# Side-chain substitutions in a minibinder against a Streptomyces DUF6415 protein

The target was a DUF6415 family natural product biosynthesis protein from an unclassified Streptomyces.

Target sequence, possibly one domain of the protein: MAASTRADLEGVTALVRATLVPFGRKPSERDIEALTGQLLDRGEELASQVAHLRRAAGALQDWELLRTGGPERGPMGAWTYARALARTVGKMIEVLTEDDDRR

Starting minibinder, 87 residues: MSRREERRERRLRFLLSKQRQAERILRRVGEPEAAEMIRRARTLEEYREALRRISRDPKFPLLARAVSVLEAAVDKVLYEEERERRA

Predicted structure:
């Protein structure tokens, strides 16, 4: 359980880093779609894991607003959405990691 | 008006549009102080500083969409300006 969770977090951290890159390294539209899908899948898993943690309340609210709202229209909408998802996933990772360390 | 000047104006209009969008998002989620910091910014450096200060404060977890909207816009404008300077 704990080892599986730790391995999952490493993969999700890599996903966040691949998304939060400067505009000069902005991925293709196809790659942005793939990152978004992966962030949505992994983010829902993380959201369920942190749902009982009070320090996650803000991140969970951000997550729900993003998940239900979808990407914005316009030339940067998909890229902005993927980055917002990645930031929120990163926050959930931080909360989960801090909870483990407090034990 | 030159093509360079037209591109610069387009980038400024784009940035202002995203600034307003970020402000609206922040007011909607109950973060008026962050929205005011962004509203007062006038230059790219001031935008970057405001975003840096907001991102450092861990009690603003409801900012992801607004921060990403403005950050992506600023980063794009900076990238395009740098490429134009080198060309």
């Amino acid at each position: 359980m704990a080892a599986s969770t730790r391995a999952d977090l490493e993969g999700v951290t890599a996903l966040v880093r691949a998304t939060l890159v400067p505009f000069g390294r902005k991925p293709s539209e196809r790659d942005i779609e793939a990152l978004t899908g992966q962030l949505l899948d992994r983010g829902e898993e993380l959201a369920s894991q942190v749902a009982h943690l009070r320090r996650a309340a803000g991140a969970l609210q951000d997550w729900e607003l993003l998940r239900t709202g979808g990407p914005e229209r316009g030339p940067m909408g998909a890229w902005t959405y993927a980055r917002a998802l990645a930031r929120t996933v990163g926050k959930m990772i931080e909360v989960l990691t801090e909870d483990d360390d407090r034990r | 008006m030159s093509r360079r000047e037209e591109r610069r104006e387009r980038r400024l209009r784009f940035l202002l549009s995203k600034q307003r969008q970020a402000e609206r998002i922040l007011r909607r989620v109950g973060e008026p102080e962050a929205a005011e910091m962004i509203r007062r910014a006038r230059t790219l450096e001031e935008y970057r500083e405001a975003l840096r200060r907001i991102s450092r404060d861990p009690k603003f977890p409801l900012l992801a969409r607004a921060v990403s909207v403005l950050e992506a816009a600023v980063d794009k404008v900076l990238y395009e300006e740098e490429r134009e300077r080198r060309a």

No experiment stands behind the structures or binding outcomes described here; all are computed predictions.

## 1. Lysine in place of Glu71

For this binder, lysine in place of Glu71 was predicted to hinder binding severely. In the parent, here the starting design, Glu71 projected from the fourth helix and formed salt bridges with the target's Arg83 and Arg87. The variant could not be placed on the target with confidence. Reversing the charge probably turned an attraction to two arginines into a repulsion, and the glutamate was kept.

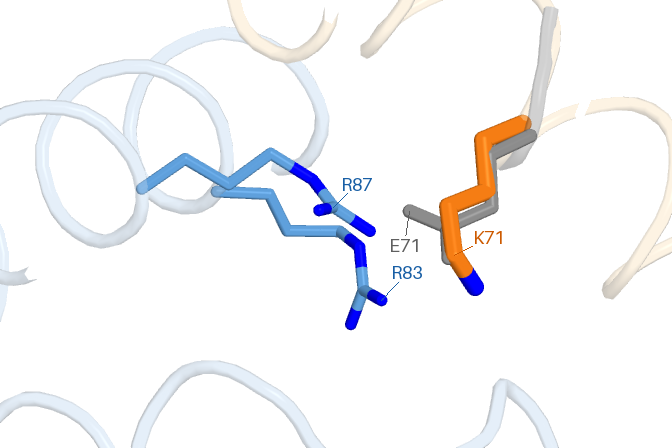
Lysine in place of binder Glu71, overlaid on the parent's pose beside target Arg83 and Arg87, with the old side chain in gray, the new in orange and target residues in blue. In every panel, a dashed line is a polar contact in that particular model; some don't hold up in repeat predictions, and the text doesn't count them.

## 2. Alanine in place of Leu62

Alanine in place of Leu62 rendered the binder far more potent in its predicted binding. Leu62, in the loop before the fourth helix, had rested against the target's Gln61 and Asp62, whereas alanine touched only Gln61. Taking a bulky hydrophobic group away from the aspartate may have let the neighboring binder backbone settle more comfortably against it, although the contacts alone did not account for so large a gain. This variant became the parent.

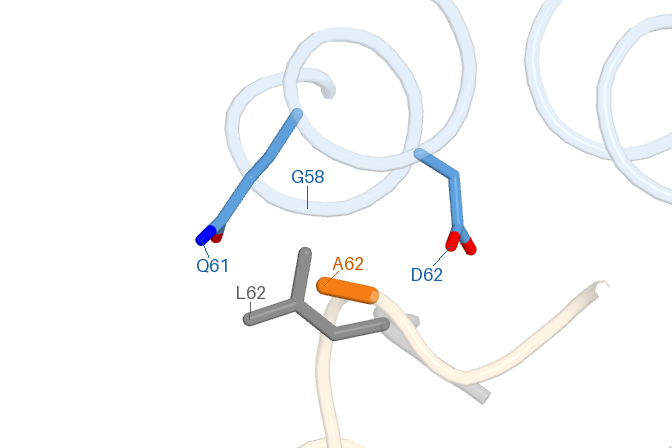
Alanine in place of binder Leu62, with target Gly58, Gln61 and Asp62.

## 3. Glutamate in place of Arg10

In silico, glutamate in place of Arg10 left the expected affinity essentially unaltered. Neither side chain at this position in the first helix made lasting contact with the target, which probably explains why a charge reversal was tolerated. Elsewhere, the binder's Phe14 came to lie against the target's Met76, without evident benefit. Arg10 was retained.

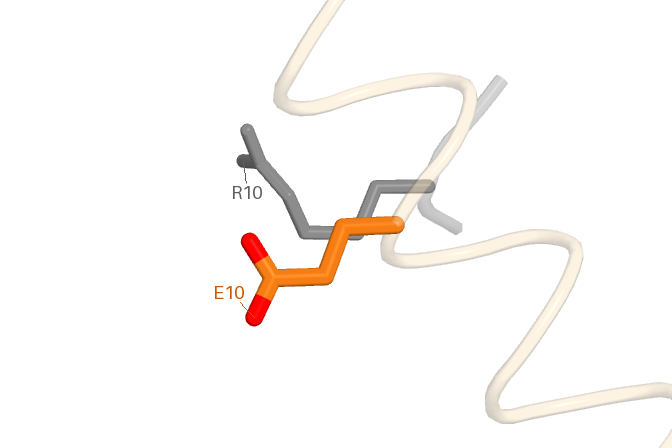
Glutamate in place of binder Arg10, with no target residue near enough to be drawn.

## 4. Lysine in place of Ala64

In the calculations, lysine in place of Ala64 appeared to compromise binding badly. Ala64, near the start of the fourth helix, hydrogen-bonded through its backbone to the target's Asp62 and fitted against both that residue and the target's Ala84. No reliable complex emerged with lysine. Although an amine might in principle pair with the aspartate, the long side chain probably lacked room where a methyl group had sat. The parent was unchanged.

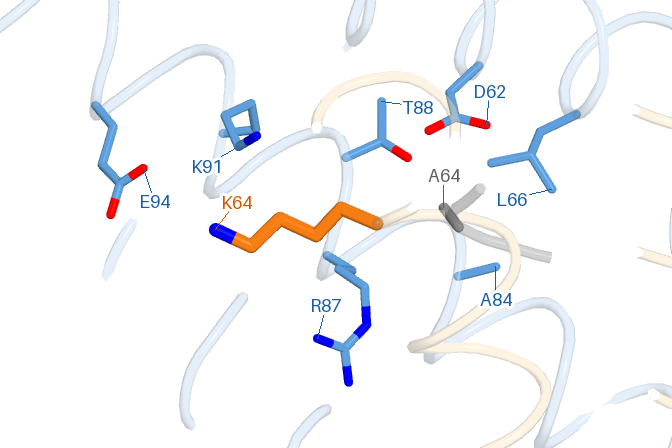
Lysine in place of binder Ala64, overlaid on the parent's pose among target residues including Asp62, Ala84, Arg87 and Lys91.

## 5. Lysine in place of Ala72

By the model's reckoning, the variant with lysine in place of Ala72 was a much weaker binder than the parent. Ala72, on the fourth helix, only grazed the target's Met76 and Thr80, and with lysine the binding mode became uncertain. A long, charged side chain was presumably ill suited to this largely nonpolar patch, with the target's Arg83 also nearby. The substitution was dropped.

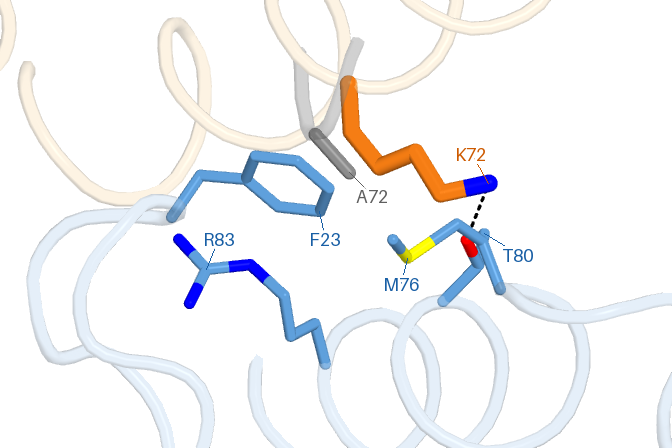
Lysine in place of binder Ala72, with target Phe23, Met76, Thr80 and Arg83.

## 6. Tryptophan in place of Val67

For this binder, tryptophan in place of Val67 was computed to be a major hindrance to binding. Val67, on the fourth helix, lay against the target's Arg87, and tryptophan did the same. Aromatic rings often stack favorably with arginine, and the surviving contact did not explain the loss. One possibility is that the large ring disturbed an arginine that also paired with the binder's Glu71. Valine stayed.

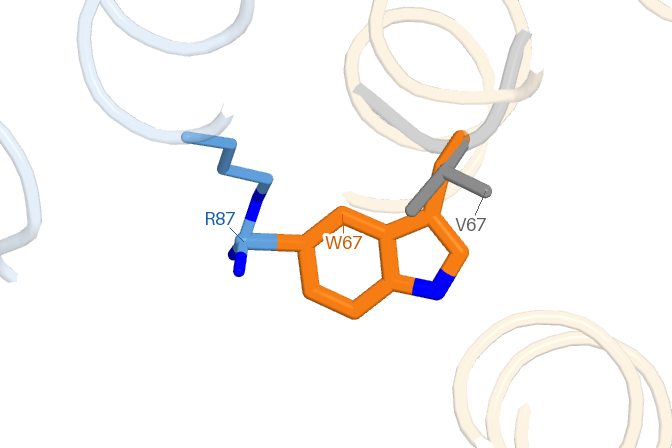
Tryptophan in place of binder Val67, with target Arg87.

## 7. Glutamate in place of Ala64

Glutamate in place of Ala64 rendered the binder less potent in the modelled interaction. The backbone hydrogen bond to the target's Asp62 survived, and the new side chain formed salt bridges with the target's Arg87 and Lys91. Elsewhere, the binder gained hydrogen bonds from Ser55 to target Arg87 and from the backbone of Ala62 to target Asp62.

Against these gains, the glutamate lay close to the like charge of Asp62 and no longer touched the target's Ala84. Arg87 also lost both its salt bridge with binder Glu71 and its packing with binder Val67. The new interactions seem to have come at the expense of better ones, and Ala64 was kept.

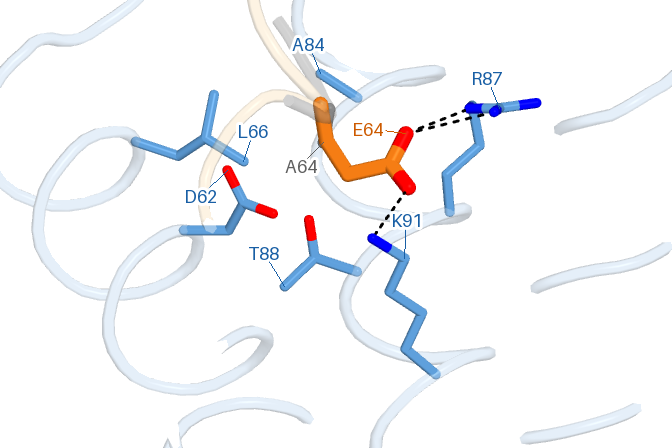
Glutamate in place of binder Ala64, among target residues including Asp62, Ala84, Arg87 and Lys91.

## 8. Methionine in place of Asp75

In silico, methionine in place of Asp75 lowered the expected affinity sharply. Asp75, farther along the fourth helix, accepted a hydrogen bond from the backbone of Phe23 in a target loop. The variant had no dependable docked structure. Methionine is a poor hydrogen-bond acceptor, and any packing it could offer the phenylalanine apparently did not replace that polar link. Aspartate was retained.

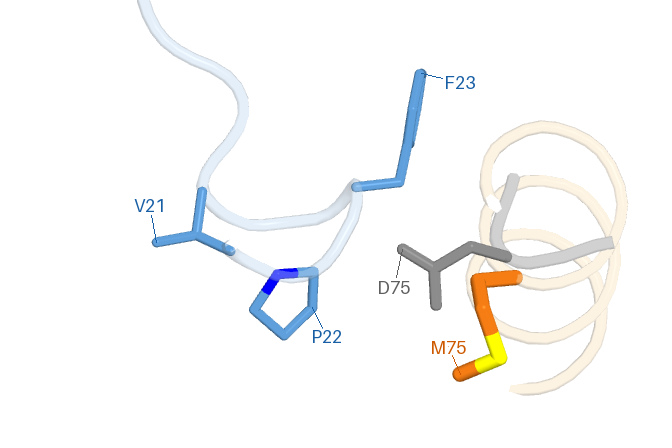
Methionine in place of binder Asp75, overlaid on the parent's pose beside target Val21, Pro22 and Phe23.

## 9. Arginine in place of Tyr79

According to the calculations, arginine in place of Tyr79 greatly compromised binding. Tyr79, a turn beyond Asp75, covered Phe23 and Gly24 of the same target loop. With arginine, the position of the binder on the target was left in doubt. A flat aromatic ring probably suited the phenylalanine and the exposed glycine backbone better than a flexible, charged chain did. The parent kept its tyrosine.

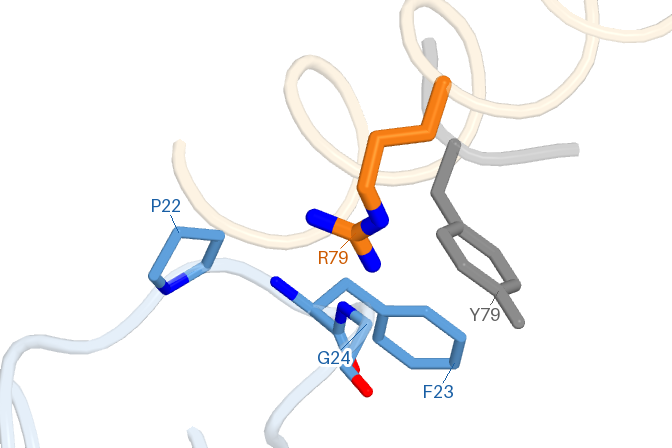
Arginine in place of binder Tyr79, overlaid on the parent's pose beside target Pro22, Phe23 and Gly24.

## 10. Leucine in place of Val67

By the model's reckoning, the variant with leucine in place of Val67 bound far more weakly than the parent. Valine had leaned on the target's Arg87, but leucine yielded no trustworthy pose from which to read contacts. The severity was surprising for one extra carbon in a residue that generally favors helices. Together with the tryptophan result, it suggested that this site required a compact side chain. Val67 again remained.

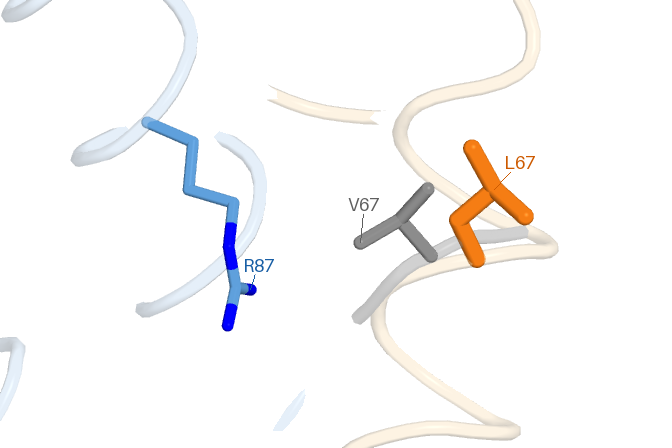
Leucine in place of binder Val67, with target Arg87.

## 11. Isoleucine in place of Ala64

For this binder, isoleucine in place of Ala64 was predicted to hinder binding heavily. The close fit of alanine against the target's Asp62 and Ala84 gave way to an uncertain complex. Since a positive, a negative and now a nonpolar replacement had all fared worse, size seemed the likeliest common cause. The substitution was not carried forward.

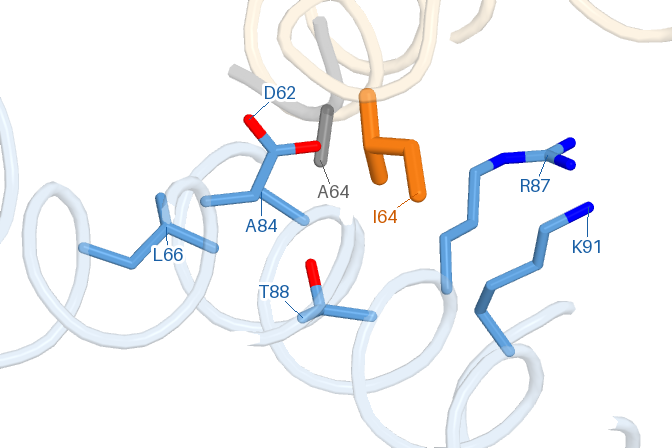
Isoleucine in place of binder Ala64, among target residues including Asp62, Leu66, Ala84 and Thr88.

## 12. Valine in place of Ala72

Valine in place of Ala72 rendered the binder more potent in its computed binding. Where alanine had merely brushed the target's Met76 and Thr80, valine reached the target's Trp79 and packed against it. Two extra methyl groups probably filled spare hydrophobic space without the length or charge that lysine had brought. This variant, carrying Ala62 and Val72, became the parent.

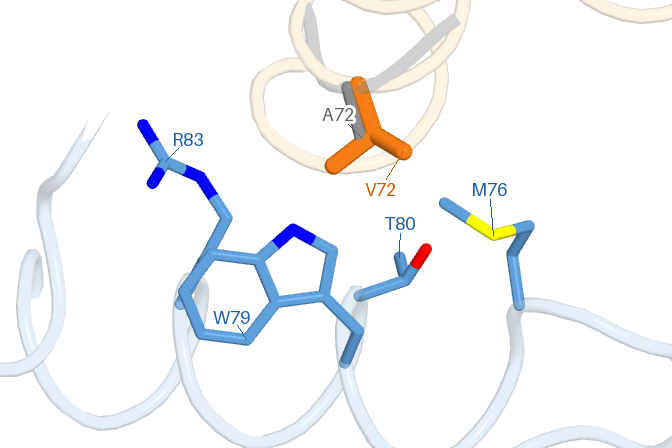
Valine in place of binder Ala72, with target Met76, Trp79, Thr80 and Arg83.

## 13. Valine in place of Leu63

In silico, valine in place of Leu63 raised the expected affinity. Both residues, at the start of the fourth helix, hydrogen-bonded to the target's Asp62 through the backbone, and the neighboring binder residue Ala64 lost its contact with the target's Ala84. Nothing in these contacts explained the improvement, though the shorter side chain may have subtly changed how the helix end was seated. Val63 joined Ala62 and Val72 in the new parent.

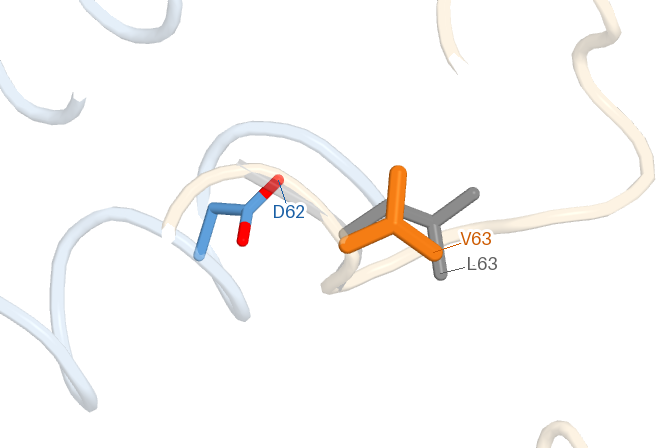
Valine in place of binder Leu63, with target Asp62.

## 14. Leucine in place of Glu81

In the calculations, leucine in place of Glu81 appeared to be neutral for binding. The position lay late in the fourth helix, and neither residue engaged the target consistently. The binder's Ser68 lost its hydrogen bond to the backbone of target Ala84, at no apparent cost. The added hydrophobic group seemingly had no target surface to cover, and Glu81 was kept.

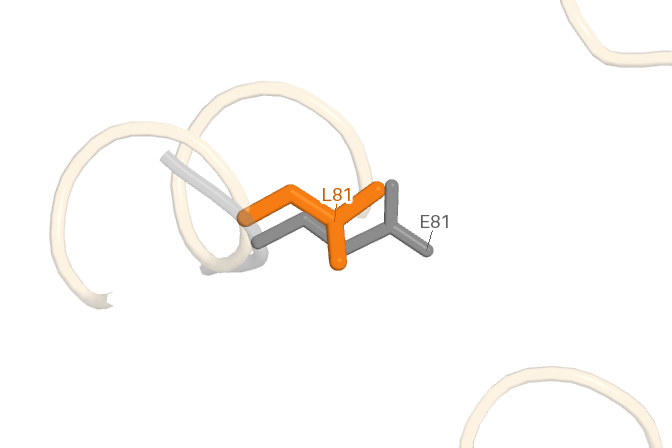
Leucine in place of binder Glu81, with no target residue near enough to be drawn.

## 15. Lysine in place of Tyr47

By the model's reckoning, the variant with lysine in place of Tyr47 was about as good a binder as the parent. Neither side chain at this third-helix position had a persistent partner on the target. The hydrogen bond from binder Ser68 to target Ala84 again disappeared, suggesting that it was dispensable by itself. The parent was unchanged.

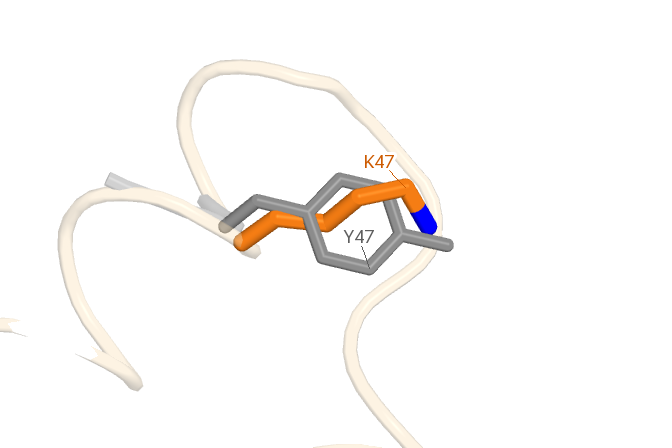
Lysine in place of binder Tyr47, with no target residue near enough to be drawn.

## 16. Valine in place of Ala64

For this binder, valine in place of Ala64 was predicted to hinder binding. Valine preserved the backbone hydrogen bond and packing with the target's Asp62, and added contacts with the target's Ala84 and Lys91. A helical turn away, however, the binder's Ser68 lost its packing against target Thr80 and its hydrogen bonds to the backbones of Thr80 and Ala84. Even this modest enlargement may have propped the helix away from the target, so alanine stayed.

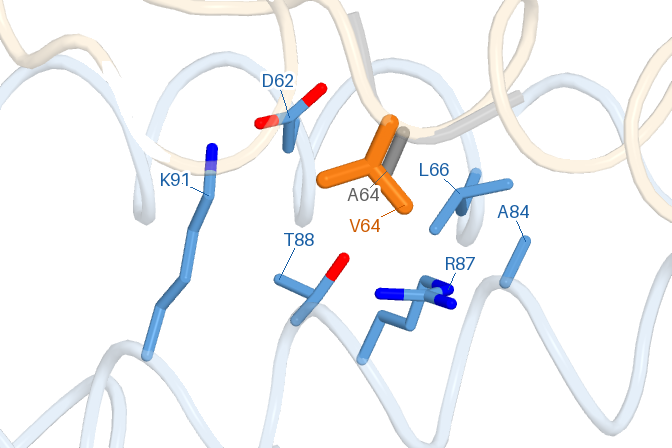
Valine in place of binder Ala64, among target residues including Asp62, Ala84 and Lys91.

## 17. Aspartate in place of Ser55

Aspartate in place of Ser55 rendered the binder neither appreciably more nor less potent in its predicted binding. Serine, in the third helix, had only skimmed the target's Arg87 and Lys91. Aspartate packed against Arg87 and formed salt bridges with both. Such pairs at the edge of an interface can gain little over their interactions with water, which may explain the result. The substitution was not adopted.

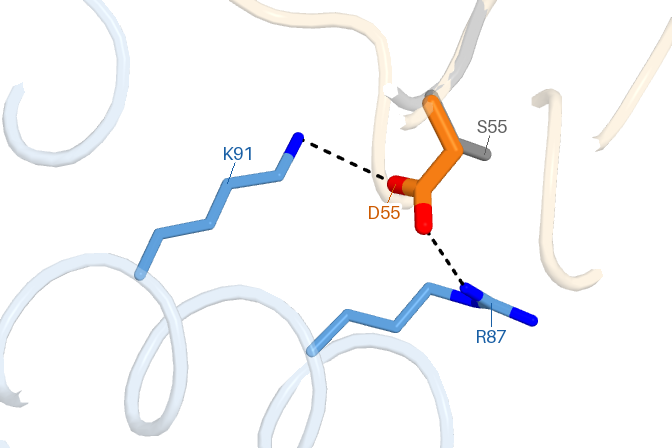
Aspartate in place of binder Ser55, with target Arg87 and Lys91.

## The resulting design

The best design was variant 13, with alanine in place of Leu62, valine in place of Leu63 and valine in place of Ala72. It was predicted to bind far better than the starting design, and its interface was modelled with confidence.

Final sequence: MSRREERRERRLRFLLSKQRQAERILRRVGEPEAAEMIRRARTLEEYREALRRISRDPKFPAVARAVSVLEVAVDKVLYEEERERRA

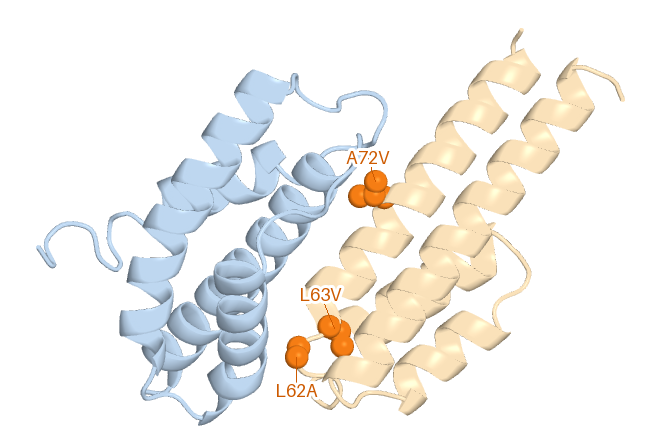
The whole final complex, with the target in pale blue, the binder in pale orange and the side chains that differ from the start as orange spheres.

## What the target asked of a binder

The predictions favored an interface carried by the binder's fourth helix and the loop before it. Around the target's Gln61 and Asp62, they favored small residues: alanine at binder position 62, valine at 63 and alanine at 64, the last two offering backbone hydrogen bonds to the aspartate. In mid-helix, they favored compact Val67, an acidic Glu71 facing target Arg83 and Arg87, and a modest hydrophobe, Val72, against target Met76, Trp79 and Thr80. At the target loop bearing Phe23 and Gly24, they favored the hydrogen-bond acceptor Asp75 and the aromatic Tyr79, although each was compared with only one alternative.

Other binder residues made contacts but were never substituted, so their requirements remained open. Gln21 and Arg65 engaged target Glu72, Ser68 and Val69 met target Thr80, and Lys76 lay against target Phe23.

The predictions argued against larger side chains at binder positions 64 and 67, positively charged ones at 71, 72 and 79, and removal of the carboxylate at 75. Substitutions away from the interface, at 10, 47 and 81, made little difference. Extra salt bridges to the target's Arg87 and Lys91 brought no computed advantage, and the designs that fared best combined small adjustments of shape with the polar pairings already in place.